The starting design was an antibody Fv set against the nitrogen assimilation regulatory protein of Fundidesulfovibrio.

Target sequence: MATAASNPPTVILADRNRHIRELLAREFAREGYAVKGCGLGREAALLAAAEGDILVVDGELPDMDAGRVVSEVRRVRPGLPVAVYAHEEDEARPCLGQPMVFYVPKRDDPAGLVKAVLEALRARPTGPAG

Starting design: VH: EVQLVESGGGLVQPGGSLRLSCAASGFSLSLYEMHWVRQAPGKGLEWVGWIFFYNGYTDYADSVKGRFTISADTSKNTAYLQMNSLRAEDTAVYYCARLPPRRDYWGQGTLVTVSS VL: DIQMTQSPSSLSASVGDRVTITCRASQDIDDVVAWYQQKPGKAPKLLIYSADKLKSGVPSRFSGSGSGTDFTLTISSLQPEDFATYYCQQEYEDSSTFGQGTKVEIK

Predicted structure:
Amino acid sequence: MATAASNPPTVILADRNRHIRELLAREFAREGYAVKGCGLGREAALLAAAEGDILVVDGELPDMDAGRVVSEVRRVRPGLPVAVYAHEEDEARPCLGQPMVFYVPKRDDPAGLVKAVLEALRARPTGPAG
Amino acid sequence: EVQLVESGGGLVQPGGSLRLSCAASGFSLSLYEMHWVRQAPGKGLEWVGWIFFYNGYTDYADSVKGRFTISADTSKNTAYLQMNSLRAEDTAVYYCARLPPRRDYWGQGTLVTVSS
Amino acid sequence: DIQMTQSPSSLSASVGDRVTITCRASQDIDDVVAWYQQKPGKAPKLLIYSADKLKSGVPSRFSGSGSGTDFTLTISSLQPEDFATYYCQQEYEDSSTFGQGTKVEIK
Repeated sequence: MATAASNPPTVILADRNRHIRELLAREFAREGYAVKGCGLGREAALLAAAEGDILVVDGELPDMDAGRVVSEVRRVRPGLPVAVYAHEEDEARPCLGQPMVFYVPKRDDPAGLVKAVLEALRARPTGPAG
Repeated sequence: EVQLVESGGGLVQPGGSLRLSCAASGFSLSLYEMHWVRQAPGKGLEWVGWIFFYNGYTDYADSVKGRFTISADTSKNTAYLQMNSLRAEDTAVYYCARLPPRRDYWGQGTLVTVSS
Repeated sequence: DIQMTQSPSSLSASVGDRVTITCRASQDIDDVVAWYQQKPGKAPKLLIYSADKLKSGVPSRFSGSGSGTDFTLTISSLQPEDFATYYCQQEYEDSSTFGQGTKVEIK
């Protein structure tokens, strides 16, 4: 970039499977995003409460459902965008009534998720001073 | 509705090979994990391995590593277990399963018998 | 691989009894443990996930507890349909393992 560099947007990525986390991290890195990954919902809630520009959460984490992760993050960060990445929309349905929460279907490849994250981050307000 | 159906079991001699199939319906395999689990007659469950279909990542139990290979054909929505260098202790009912943390989907099982 | 050691391997019990089955992991696996029930000739069925969470539709007489390395499945009042074999399972790492099973038999 010809302008002053800014920190890349950070995706907090929660999925139980290390290989899925590594796959998605590579896809986001190609688009210039930083990724902080975790395998448990309690870890996701802690990370996303403290940092990150968007939370991508698997619909079925081993220790808690996505709705609970979202609820815990929303207590501290009510404006954080959340993508619930799941095979079926009903896995995300308990949280879809909240603002800035959306469902992204797991399909044949992760391109849909990357596109949805890009769109969510572009639509985000830049802050009250902006 | 999610359904899993195993096939390809049968009698095989020690040292032989056999390929099992797991036909899936009610979901696309692409970003799913699929497990193979076996149970020898009168014995407990033993996890065999799994595959993440998108990139072909697999992992296996030590007891089968190097002899068994899990693969998939996403155009047929089917997973496979290729079993080589079979031994008598590989005799078991083989299940394919989708095991998300809060749910379980199992096939009916297919019997593999390894004997002379 | 993480070893999961169940005890007892079998037990005899009467209808109405309280039954306790234990499972020990060879390393700390947090609470990433499931419990399954299996009847002869059938595939296993999930009862408990995340050590203490009851799967939808499972009777409340089943409960789970534990974290770290020691886990317990309890049936508070055994029913005739509960005579089966029970397995613990971990999915903490990339691989998974089952305990060797506990057969609950009618006394």

All structures and binding outcomes here were computed predictions, and none was measured. Binder residues carry H: (heavy chain) or L: (light chain), target residues have no prefix, and numbering is sequential along each chain.

CDR-H3 lay against an acidic target loop, where H:R102 paired with D65 and H:R103 with E60. The aromatic residues of CDR-H2 covered the helix bearing H19, I20 and L23, while CDR-H1 reached H87 and the stretch from K106 to D108. Light-chain aspartates formed salt bridges with R18 and R42.

## Candidate 1: H:P100R

The substitution H:P100R in CDR-H3 raised predicted affinity. Proline had only rested against E60, whereas arginine kept that contact and formed salt bridges with D58 and E60. Pairing with this acidic patch probably outweighed the nearby positive charge of K106 and the loss of packing between H:L31 and R107. This candidate became the current lead.

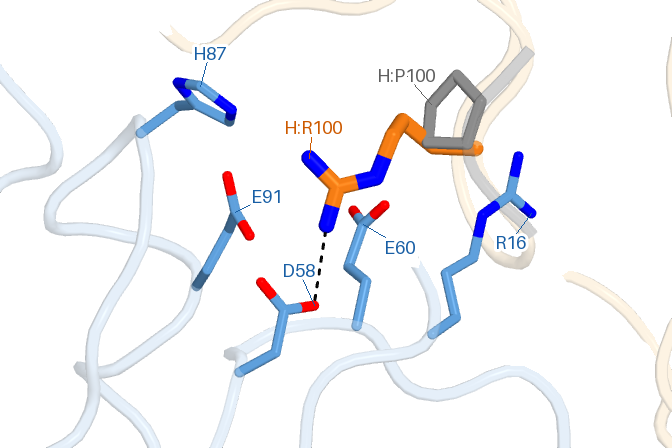
H:P100R, with the old side chain in gray, the new one in orange, and target residues including D58, E60 and E91 in blue. Each close-up shows one of several predicted models, with close polar atoms joined by dashes; the description keeps to bonds found in a majority of the models.

## Candidate 2: H:N55L

With H:N55L in CDR-H2, predicted affinity fell sharply. Asparagine had hydrogen bonded to H19, which a leucine side chain cannot do. The variant could not be placed reliably on the target, so the loss of polarity remained only a possible cause. The current lead stood.

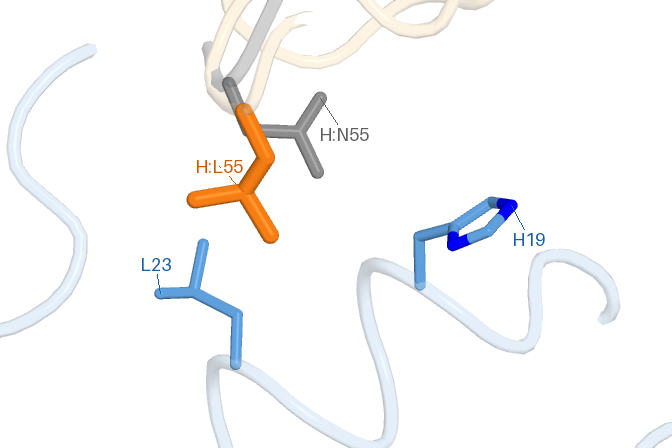
H:N55L beside target residues H19 and L23.

## Candidate 3: H:G26S, H:Y32K, H:E33D

Three CDR-H1 substitutions, H:G26S, H:Y32K and H:E33D, left predicted affinity about level. H:S26, like the glycine, made no lasting contact. Lysine took over tyrosine's packing against H87, and the shorter aspartate preserved the hydrogen bond to N17. New contacts from H:L31 to D109 and H:R98 to H87 brought no net gain, and the set was dropped.

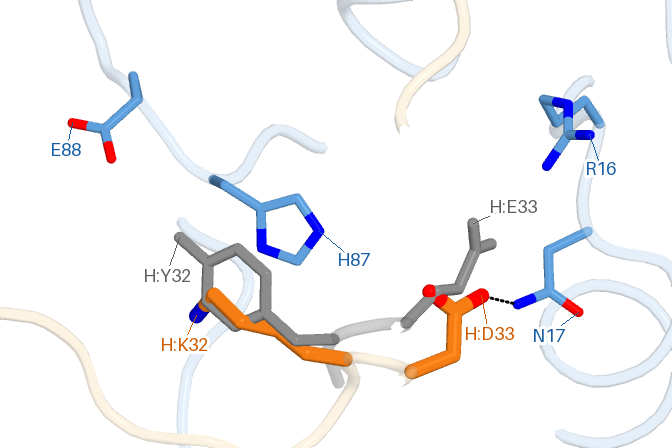
H:E33D and H:Y32K near R16, N17, H87 and E88.

## Candidate 4: H:S28K, H:Y54F, H:R103N

Combining H:S28K, H:Y54F and H:R103N, one in each heavy-chain CDR, was expected to hurt binding badly. In the current lead, H:S28 hydrogen bonded to D108, H:Y54 lay against L23, and H:R103 formed salt bridges with E60 and D90. No dependable complex emerged for the variant, and the damage could not be assigned to any one substitution. None was kept.

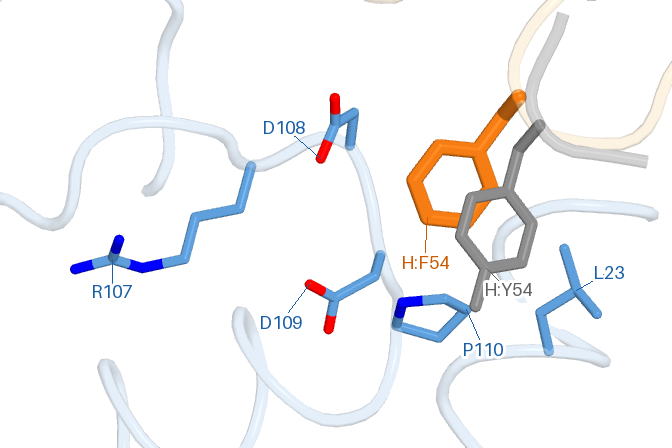
H:Y54F with L23 and the segment from R107 to P110.

## Candidate 5: H:L99D, H:P101Y, H:R102N

Predicted affinity fell when CDR-H3 received H:L99D, H:P101Y and H:R102N. H:L99 had only grazed R16, but H:P101 had fitted against E60, L61 and P62, and H:R102 against E60 and D65. Adding an acid and removing a base plausibly suited this negative surface poorly, although the variant's placement was too uncertain to confirm that. The current lead was retained.

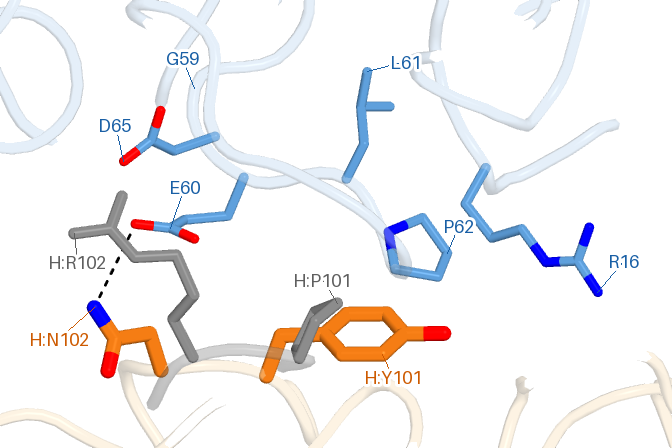
H:P101Y and H:R102N along E60, L61, P62 and D65.

## Candidate 6: H:R100D

Reversing a CDR-H3 charge with H:R100D sent predicted affinity steeply down. Arginine's salt bridges to D58 and E60 were no longer possible, and aspartate would probably repel both partners. There was no trustworthy pose to inspect, but the order at this position, positive above neutral above negative, fitted an electrostatic explanation. Arginine stayed.

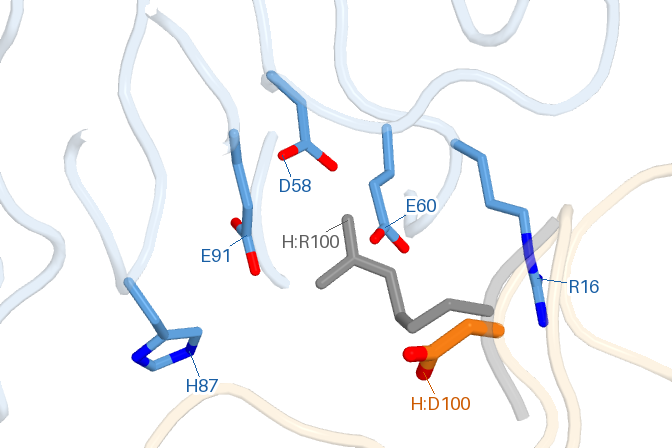
H:R100D among D58, E60, H87 and E91.

## Candidate 7: H:L31M, H:Y57N, H:P101N

Together, H:L31M, H:Y57N and H:P101N were expected to help. In CDR-H1, flexible methionine kept leucine's contact with K106 and backbone hydrogen bond to H87, and also reached Y85 and R107. In CDR-H2, H:N57 added a hydrogen bond to H19, where tyrosine had only packed. In CDR-H3, H:N101 hydrogen bonded to the backbone of L61, offering a donor that proline lacks.

Elsewhere, H:D59 engaged R18 and H19, and H:W50 replaced H:E33 in packing against N17. The credit could not be divided, and all three substitutions entered the current lead.

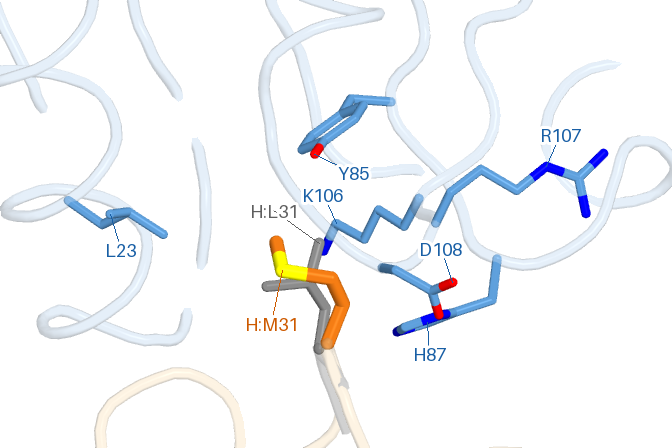
H:L31M near Y85, H87, K106 and R107.

## Candidate 8: H:R103H

On its own, H:R103H in CDR-H3 made little difference to predicted affinity. Salt bridges with E60 and D90 gave way to a histidine hydrogen bond with E60, suggesting that a full positive charge was dispensable here. The current lead kept its arginine.

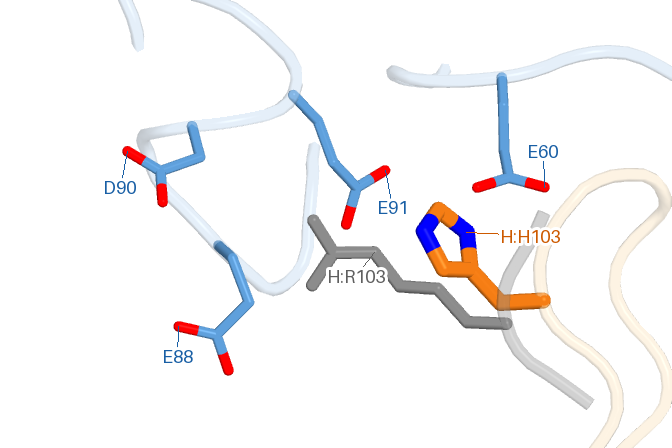
H:R103H beside E60, E88, D90 and E91.

## Candidate 9: L:V32A

Predicted affinity rose with L:V32A in CDR-L1. Valine had touched L40, while the smaller alanine sat against P62. L:D31 gained packing on D63, and the H:N101 hydrogen bond to L61 was replaced by one from its own backbone to E60.

Less bulk may have let the light chain settle closer to this loop. There were apparent costs, as L:D30 approached the like-charged D63 and H:R103 lost its salt bridge to E60, but the candidate became the current lead.

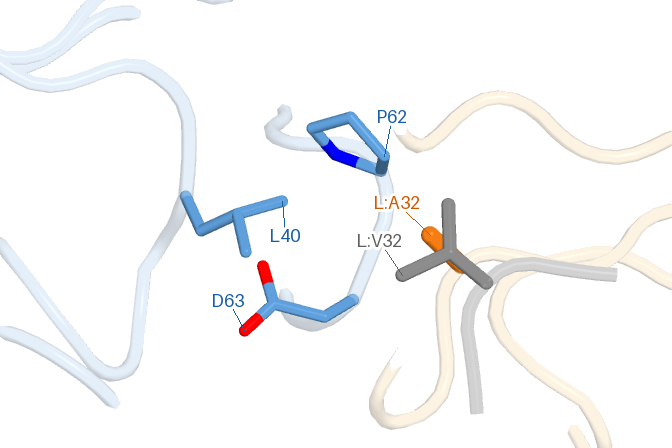
L:V32A with L40, P62 and D63.

## Candidate 10: H:N57G, H:T58I, H:R102K

The set of H:N57G and H:T58I in CDR-H2 and H:R102K in CDR-H3 lowered predicted affinity. Glycine gave up most of asparagine's contact with H19, although the backbone of H:I58 gained a hydrogen bond there. Lysine kept the salt bridge to D65 but not the one to E60, perhaps because its amine spans less than arginine's broad guanidinium group. H:S30 also lost its hydrogen bond to the D108 backbone. Any of these losses could have outweighed gains such as H:R100 pairing with E91, and the set was discarded.

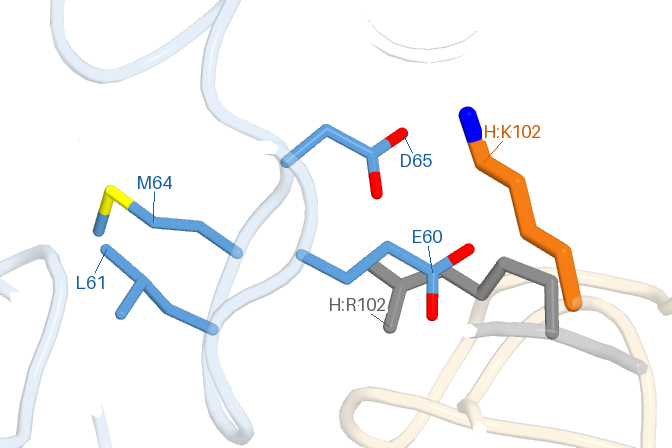
H:R102K near E60, L61, M64 and D65.

## Candidate 11: H:R103H, L:E91N, L:E93S

H:R103H returned alongside L:E91N and L:E93S in CDR-L3, and predicted affinity rose. Histidine exchanged a salt bridge with D90 for a hydrogen bond and packed against E88 and E91. L:N91 lost glutamate's packing but kept the backbone hydrogen bond to R16, and L:S93 formed another where contact had been marginal. H:R100 also paired with E91, and H:M31 reached D109.

Since histidine alone had been neutral in an earlier lead, the gain may have come from removing light-chain acids near an acidic surface, or from the combination. All three were carried into the current lead.

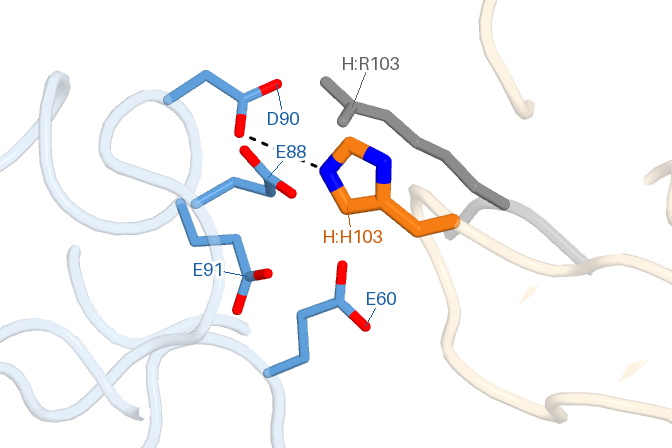
H:R103H among target residues E60, E88, D90 and E91.

## Candidate 12: L:D31G

Predicted affinity held steady after L:D31G in CDR-L1. Aspartate had packed against D63, while glycine only skimmed P62 and D63. The neighbouring L:D30 picked up packing on D63, possibly compensating. The substitution was not adopted.

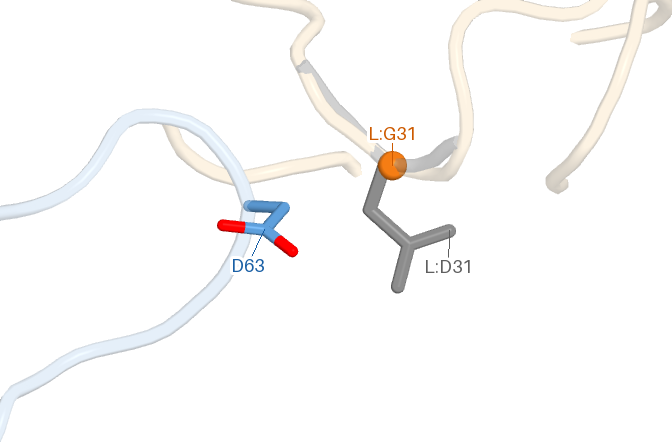
L:D31G next to D63.

## Candidate 13: H:N55D, H:N57Y, L:S96Y

H:N55D and H:N57Y in CDR-H2, with L:S96Y in CDR-L3, were expected neither to help nor to hurt. H:N55 by now only brushed R26, whereas aspartate hydrogen bonded to H19 and touched L23. L:Y96 turned a glancing contact with R16 into packing and a hydrogen bond. However, H:Y57 lost asparagine's hydrogen bond to H19, H:F52 lost contact with H19, and H:D59 let go of R18 and H19. Gains and losses seemingly cancelled, and the current lead stood.

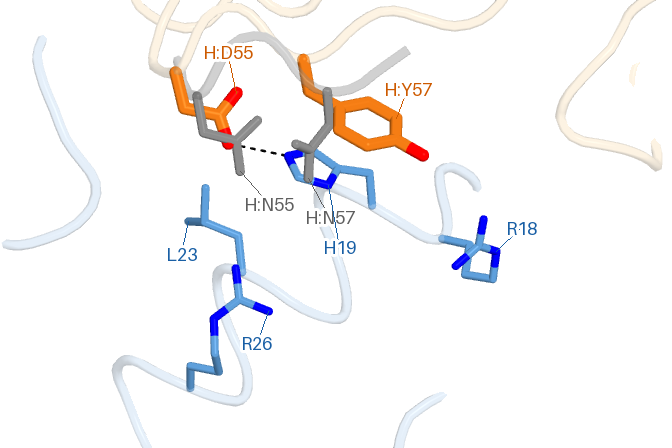
H:N55D and H:N57Y along R18, H19, L23 and R26.

## Candidate 14: H:N55D

Tried alone, H:N55D left predicted affinity essentially unchanged. A faint contact with R26 became a faint one with H19, so the closer engagement in candidate 13 probably depended on the accompanying substitutions. Asparagine was retained.

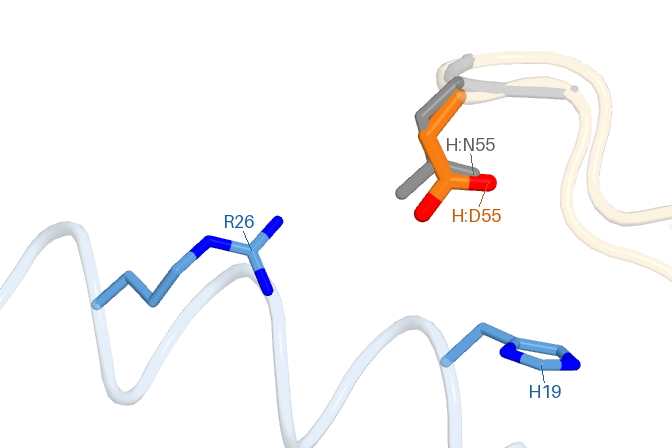
H:N55D with H19 and R26.

## The final design and what the predictions favored

Candidate 11 was the best overall, with a confidently modelled interface and predicted affinity far above that of the start. It carried H:L31M, H:Y57N, H:P100R, H:P101N, H:R103H, L:V32A, L:E91N and L:E93S.

Final design: VH: EVQLVESGGGLVQPGGSLRLSCAASGFSLSMYEMHWVRQAPGKGLEWVGWIFFYNGNTDYADSVKGRFTISADTSKNTAYLQMNSLRAEDTAVYYCARLRNRHDYWGQGTLVTVSS VL: DIQMTQSPSSLSASVGDRVTITCRASQDIDDAVAWYQQKPGKAPKLLIYSADKLKSGVPSRFSGSGSGTDFTLTISSLQPEDFATYYCQQNYSDSSTFGQGTKVEIK

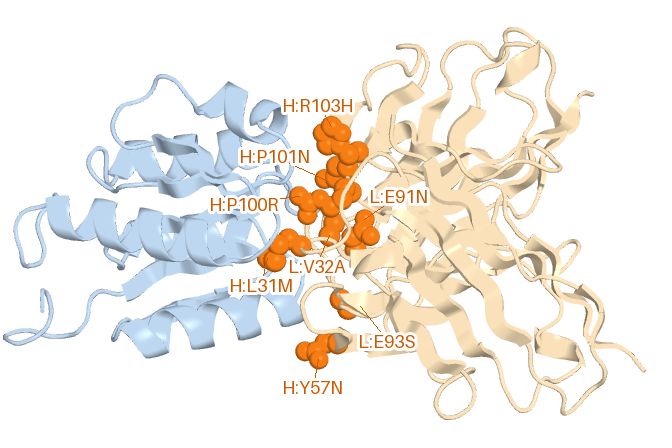
The whole final complex, with the target in pale blue, the binder in pale orange, and side chains that differ from the start as orange spheres.

Most clearly, the predictions favored positive charge in CDR-H3, with H:R100 facing D58, E60 and E91. H:R102 paired with D65, while H:103 accepted either arginine or histidine. The other individually supported gain was a small side chain at L:32, against P62.

Evidence from combinations favored flexible, hydrophobic methionine at H:31, hydrogen-bonding asparagines at H:57 and H:101, and neutral polar residues at L:91 and L:93 beside R16. The aromatics H:W50, H:F52 and H:Y54 covered the region from N17 to L23, and the acids H:D59, L:D94 and L:D30 met R18 and R42, though none of these was tested alone.

The predictions argued most directly against an acid at H:100 and leucine in place of a small polar residue at H:55. More tentatively, they disfavored sets that made CDR-H3 less positive while altering other contacts, or that removed the H:57 side chain while replacing H:R102.